Target: HTH hxlR-type domain-containing protein from Thermococcaceae.

Target sequence: MGDAPPILVTPGGEEVIRKLVLRALNENQRLILRSISGRHRSLNSLLEELSRKERKALSTLKLNARILKELGLIDYGTKENPRPVRLTEHGRMILSLLEVDGHE

Starting nanobody (VHH), numbered sequentially along the chain: QGQLVESGGGLVQPGGSLRLSCADAGSTFDDYIMAWYRQAPGKERELVARILDESFIKYADFVKGRFTISRDNAKSTLYLQMNSLKPEDTAMYYCARRIPSARPGDLYWGQGTRVTVSA

Folding the sequences together gives this model.
Amino acid sequence: MGDAPPILVTPGGEEVIRKLVLRALNENQRLILRSISGRHRSLNSLLEELSRKERKALSTLKLNARILKELGLIDYGTKENPRPVRLTEHGRMILSLLEVDGHE
Amino acid sequence: QGQLVESGGGLVQPGGSLRLSCADAGSTFDDYIMAWYRQAPGKERELVARILDESFIKYADFVKGRFTISRDNAKSTLYLQMNSLKPEDTAMYYCARRIPSARPGDLYWGQGTRVTVSA
Repeated sequence: MGDAPPILVTPGGEEVIRKLVLRALNENQRLILRSISGRHRSLNSLLEELSRKERKALSTLKLNARILKELGLIDYGTKENPRPVRLTEHGRMILSLLEVDGHE
Repeated sequence: QGQLVESGGGLVQPGGSLRLSCADAGSTFDDYIMAWYRQAPGKERELVARILDESFIKYADFVKGRFTISRDNAKSTLYLQMNSLKPEDTAMYYCARRIPSARPGDLYWGQGTRVTVSA
């Protein structure tokens, strides 16, 4: 039986990990994570929308999306296996550390 | 545009229990982060609990084990079981859902359900 919670779910452990994530992920990476809704048919659809709305270069957003995929936080399809852009399980965990604490 | 509809509030004596529900009509659950907030008279709205899934739950310090947040994704419903209620728990309780957005912490709010704890 699980007795002690893992460090990630304790109040002290969660806060340390959140601070590390805030220093490790840049503004564009956090922007991409926050903006994935599961409704975008492709990565390009999401990134073109963000480029227009946030006045960021599409090439910069594509680079950062690739980094997020390499980190295992997002996934998007290939020609051989098409899928919408989505957060992975770890991507959702990271996003939850960054958000919904009641303060901006 | 989705709607969040809270229910289950009411008047209860100190030490009593209530179970709040929040039906999430007309939306998708693609980010899964949801929360309960409360606002007591004369105070600012404050987090009560948030949930991603059963492995990622946060409670405000004042909860101290008295409340349990849960969700049923098949029914698109969020719950808050409140036990050992105290007069200071008297507040409007709001359901909230994270909105995918360029802005951090962007939330969609329900209308609220009133909880009154008094003799």

All structures and effects on binding are computed predictions, not measurements.

## Step 1: P104Y

Binder P104, in CDR3, rests against target R34 and is changed to tyrosine. The variant ranks far worse than the starting design, which remains the reference, the best design so far. It cannot be placed reliably on the target, so a poor fit of the bulky ring is only a guess.

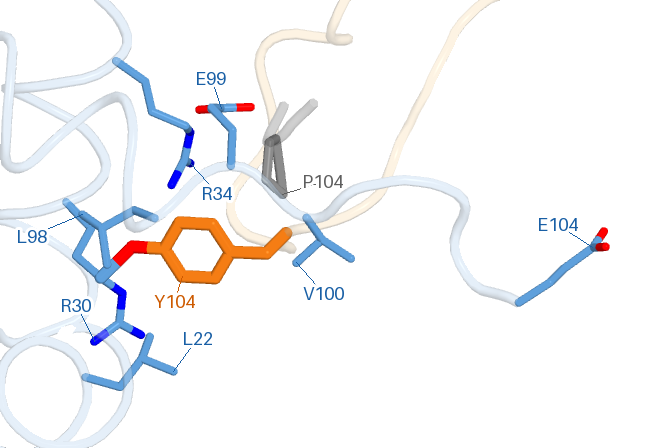
P104Y near target R34, E99 and V100, with the old side chain gray, the new one orange and target residues blue. These views use one predicted model apiece and draw its polar contacts as dashes; the text follows the consensus of the predictions, so the two can differ.

## Step 2: T28I + S101G

T28 in CDR1 has no lasting target contact, while S101 in CDR3 shares a backbone hydrogen bond with target R34. The pair is predicted to weaken binding and is dropped. No dependable model of the complex results, and neither change can be blamed individually.

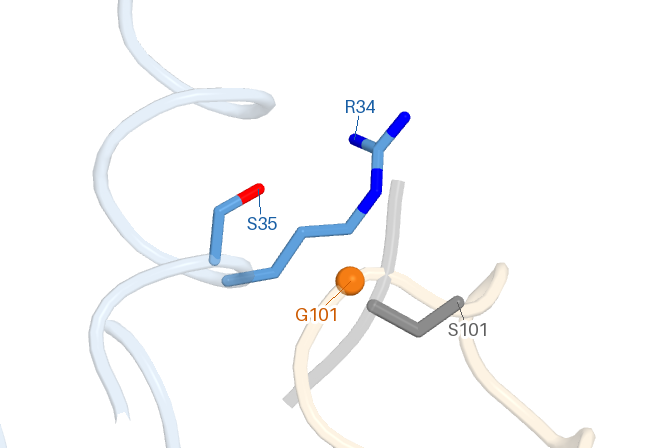
S101G beside target R34 and S35.

## Step 3: P104G

Glycine removes the CDR3 proline ring that touches target R34. This ranks lower than the reference, so P104 stays. The binding geometry is uncertain, but since both a large and a minimal replacement lose, proline's rigidity may help shape the loop.

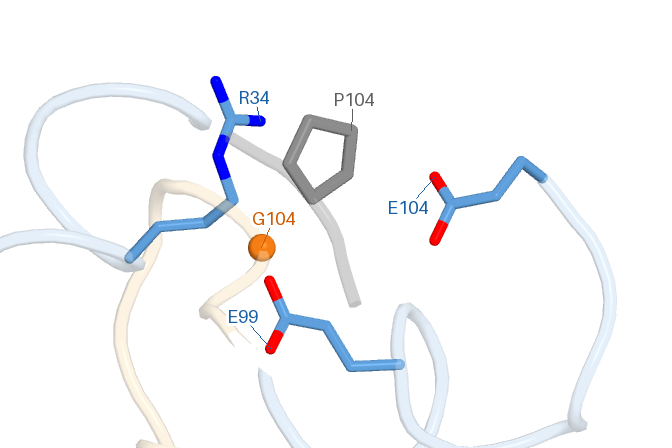
P104G, overlaid on the reference pose, near target R34, E99 and E104.

## Step 4: S55K + F56N

In CDR2, S55 grazes target V9, and F56 lies against target L8 and M93. Together the changes are predicted to strengthen binding, and the variant becomes the reference.

K55 forms a salt bridge with target E89, and N56 meets target S96. The binder also shifts: I33 moves from target S96 to E99, framework L47 reaches target D101, and R50 gives up its salt bridge to target E14 and gains contact with target E99. Charge pairing and the new seating may both help, though this step does not separate the two changes.

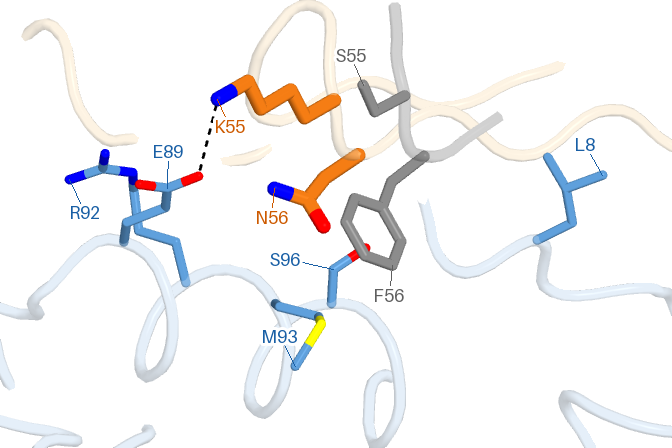
S55K + F56N with target L8, E89, R92, M93 and S96.

## Step 5: R103N

R103 in CDR3 only brushes target R34. With asparagine there, the design ranks worse and is set aside. N103 touches that residue just as lightly, while binder R50 loses packing against target D101. The local contacts do not explain the loss, which may be indirect.

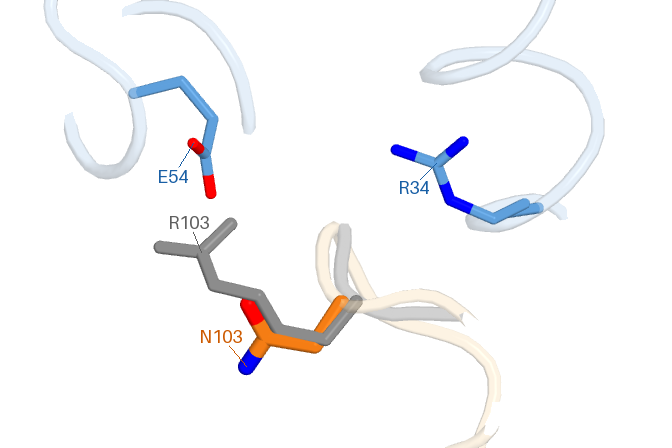
R103N near target R34 and E54.

## Step 6: S101G

CDR3 S101, bonded backbone to backbone with target R34, now becomes glycine on its own. The change is predicted to improve binding and is carried forward.

The hydrogen bond survives, as it needs no side chain. Binder Y37 gains a hydrogen bond to the backbone of target D101 and binder K58 packs against the same residue, while A102 leaves target E54. Glycine's backbone freedom may let the loop settle more easily. This casts suspicion on T28I in step 2, although CDR2 was different there.

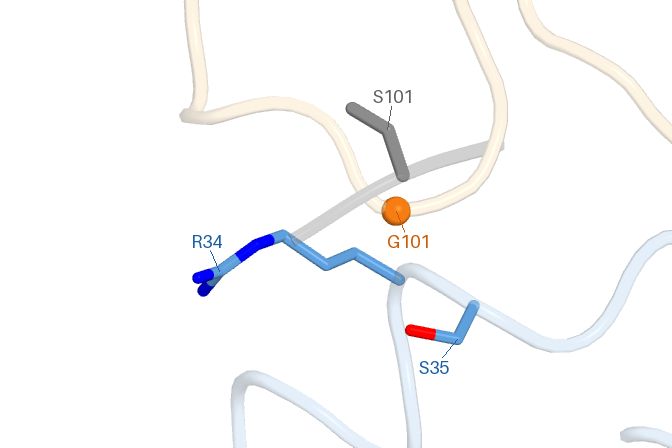
S101G next to target R34 and S35.

## Step 7: Y32H

Histidine replaces Y32, a CDR1 residue that leans on target S37. The ranking is essentially unchanged, and the reference stands. H32 keeps only a faint contact with that serine, suggesting that this packing contributes little.

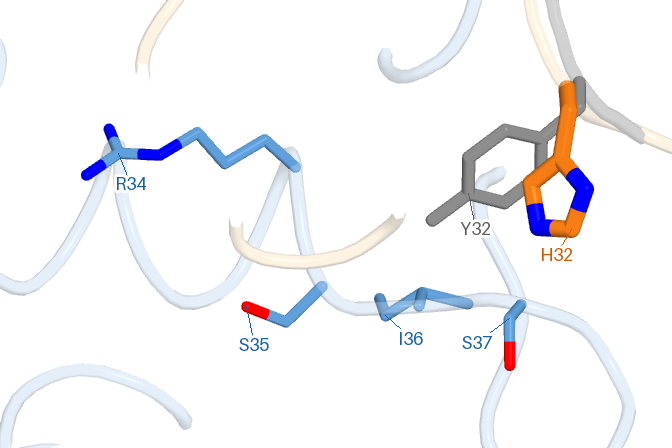
Y32H alongside target R34, S35, I36 and S37.

## Step 8: P104L

In the current reference, CDR3 P104 touches target R34 and V100. Leucine is predicted to impair binding and is not kept. L104 reaches target R34, L98 and E99, so it is hardly short of contacts. As with tyrosine and glycine, the likely cost is losing proline's backbone constraint.

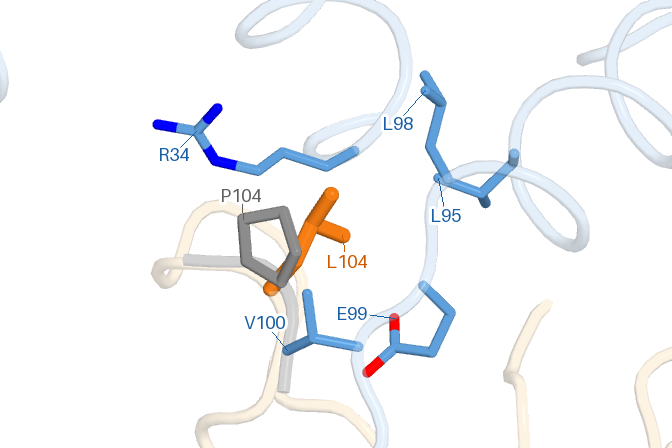
P104L among target R34, L98, E99 and V100.

## Step 9: N56F

N56 in CDR2, which sits against target S96, returns to phenylalanine while K55 stays. The result ranks far lower, and N56 is retained.

The ring contacts target P5, E89, R92 and M93, but binder Y37, R50 and K58 each lose an interaction with target D101. It may seat the binder in a way that loosens this polar cluster. Because it is made alone, the reversal shows that the predictions prefer asparagine here in its own right.

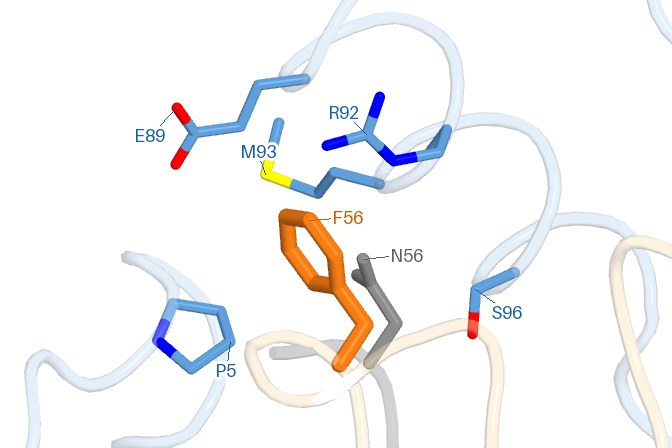
N56F with target P5, E89, R92, M93 and S96.

## Step 10: I33Y + G101N

I33 in CDR1 packs against target E99, and G101 in CDR3 holds the backbone bond to target R34. Enlarging both is predicted to weaken binding sharply, so neither change is kept. The complex is too uncertain to read. Crowding by tyrosine and loss of glycine's flexibility are both possible causes.

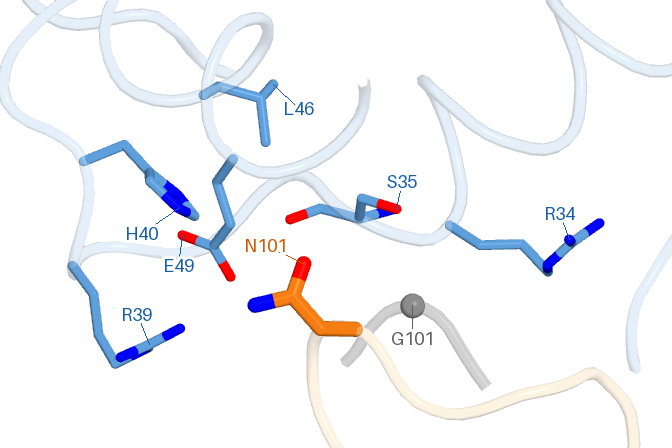
G101N near target R34, S35 and R39.

## Step 11: I33T + R50H

Binder I33 touches target E99. R50 in CDR2 does too, and also makes hydrogen bonds to target S96 and a salt bridge to target D101. The double change ranks worse and is discarded.

T33 adds a hydrogen bond to target E99, but H50 scarcely reaches target S96 and V100. Binder Y37 loses its hydrogen bond to target D101, and K58 switches its salt bridge from target D101 to E14. The shorter, mostly neutral histidine probably cannot sustain arginine's network, though I33T may share the cost.

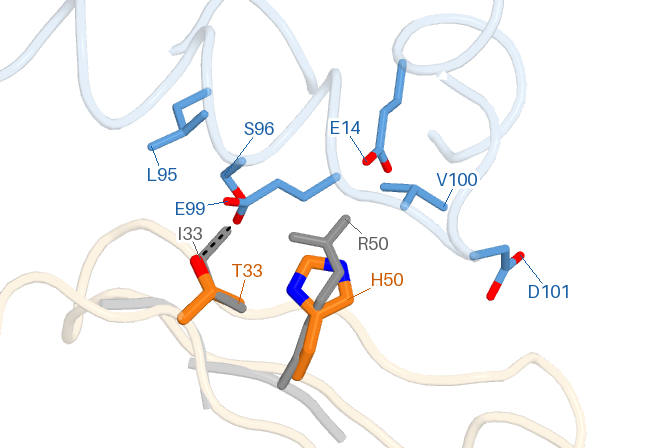
I33T + R50H with target E14, S96, E99, V100 and D101.

## Step 12: L52R

Arginine takes the place of L52, which lies along target R92 from CDR2. The variant ranks much worse, leaving the reference as it is. No trustworthy placement emerges, but swapping a nonpolar contact for a positive charge beside the target's arginine could plausibly cause repulsion.

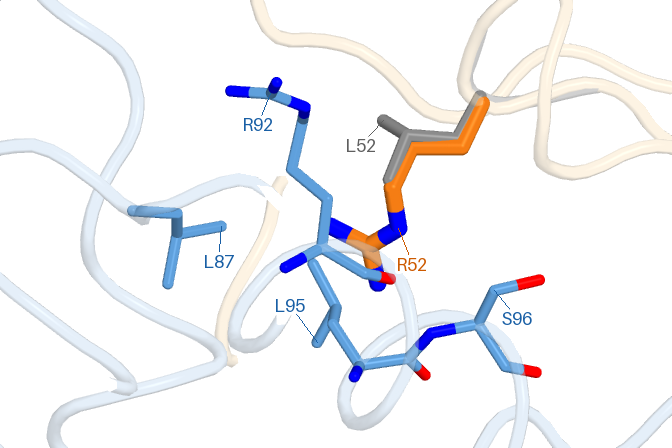
L52R, overlaid on the reference pose, near target R92, L95 and S96.

## Step 13: Y32T + L107K

Y32 in CDR1 rests on target S37, and L107 in CDR3 makes only glancing contact with target E99. This pair ranks higher and becomes the new reference.

K107 forms a salt bridge with target E99 and a hydrogen bond to the backbone of target V100. T32 has no persistent contact, and binder K58 loses its packing on target D101. The lysine's bonds offer a plausible explanation, but neither change is tested alone.

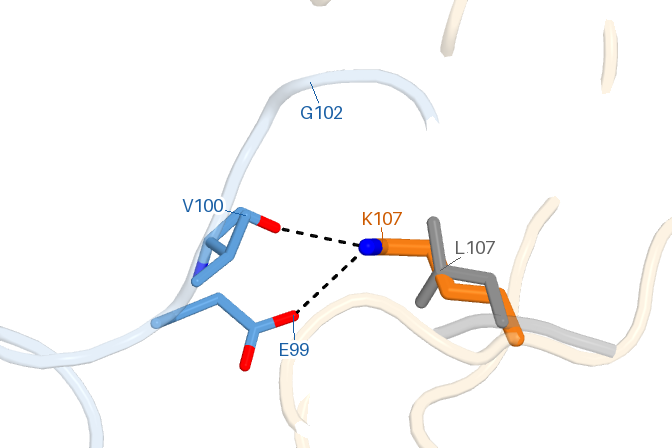
L107K beside target E99, V100 and G102.

## Step 14: P100L

P100 in CDR3 sits against target S37. Changing it to leucine is predicted to impair binding, so the proline stays.

L100 only skims target R34, I36, S37 and L95. Binder R98 gains a salt bridge to target E99 but loses its hydrogen bond to the target R34 backbone and its contact with target L95. Binder D31 also loses a salt bridge to target R92. The proline probably helps position its neighbours.

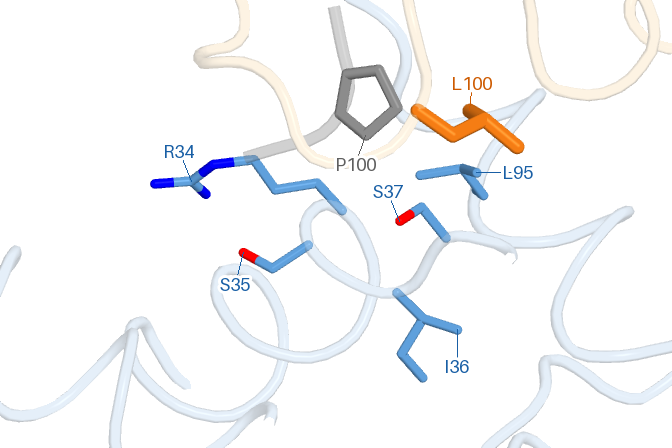
P100L near target R34, I36, S37 and L95.

## Step 15: K55S + N56F

Both CDR2 positions revert to their starting residues, replacing K55, paired with target E89, and N56, in contact with target S96. A large weakening of binding is predicted, and the reference is kept.

S55 finds no stable partner, while F56 lies against target E89, R92 and M93. The lost salt bridge may matter, but N56F alone already ranks far lower in step 9, so the lysine's share is unresolved.

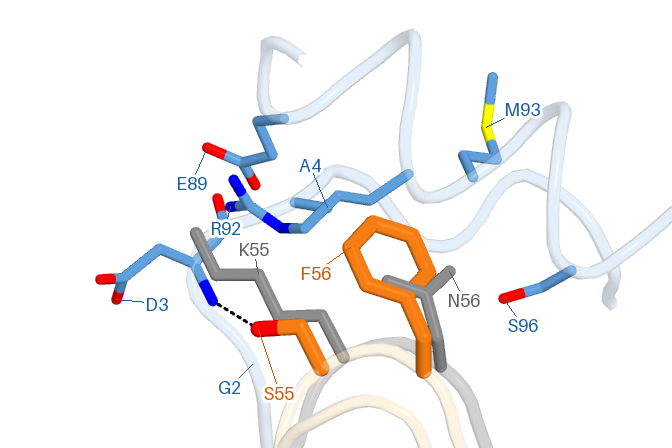
K55S + N56F with target E89, R92, M93 and S96.

## Step 16: K107R

K107 in CDR3 bonds to the side chain of target E99 and the backbone of target V100. Arginine ranks about the same, and lysine is retained. R107 makes the same interactions, suggesting that either long, positive side chain serves.

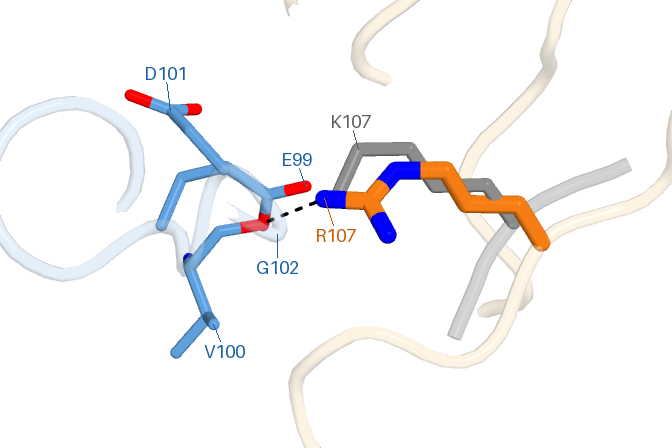
K107R beside target E99, V100 and D101.

## The best design and the target's preferences

The best design overall is the step 13 variant, Y32T + S55K + F56N + S101G + L107K. It ranks far better than the start, and its interface is predicted with confidence.

Final sequence: QGQLVESGGGLVQPGGSLRLSCADAGSTFDDTIMAWYRQAPGKERELVARILDEKNIKYADFVKGRFTISRDNAKSTLYLQMNSLKPEDTAMYYCARRIPGARPGDKYWGQGTRVTVSA

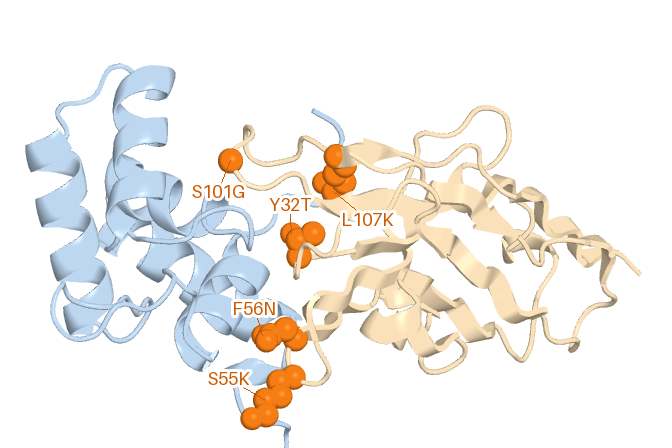
The final complex, with the target pale blue, the binder pale orange and side chains that differ from the start as orange spheres.

The predictions favor positive side chains facing the target's acidic residues: binder R50 and K58 at target D101, lysine or arginine at binder 107 for target E99, and K55 at target E89, though its separate value is untested. Framework Y37 and L47 complete the cluster around target D101, and binder I33 covers target L95 and E99. Target R92 is met by the binder's nonpolar L52 and acidic D31 and D53, and target S96 by the small, polar N56.

In CDR3, the predictions favor prolines at 100 and 104 and glycine at 101, in a loop whose R98, G101 and A102 hydrogen-bond to target R34. Binder position 32 appears tolerant. The changes to avoid in the binder are phenylalanine at 56, arginine at 52, asparagine at 103 and replacement of either proline, along with the pairs that alter I33 together with R50 or G101.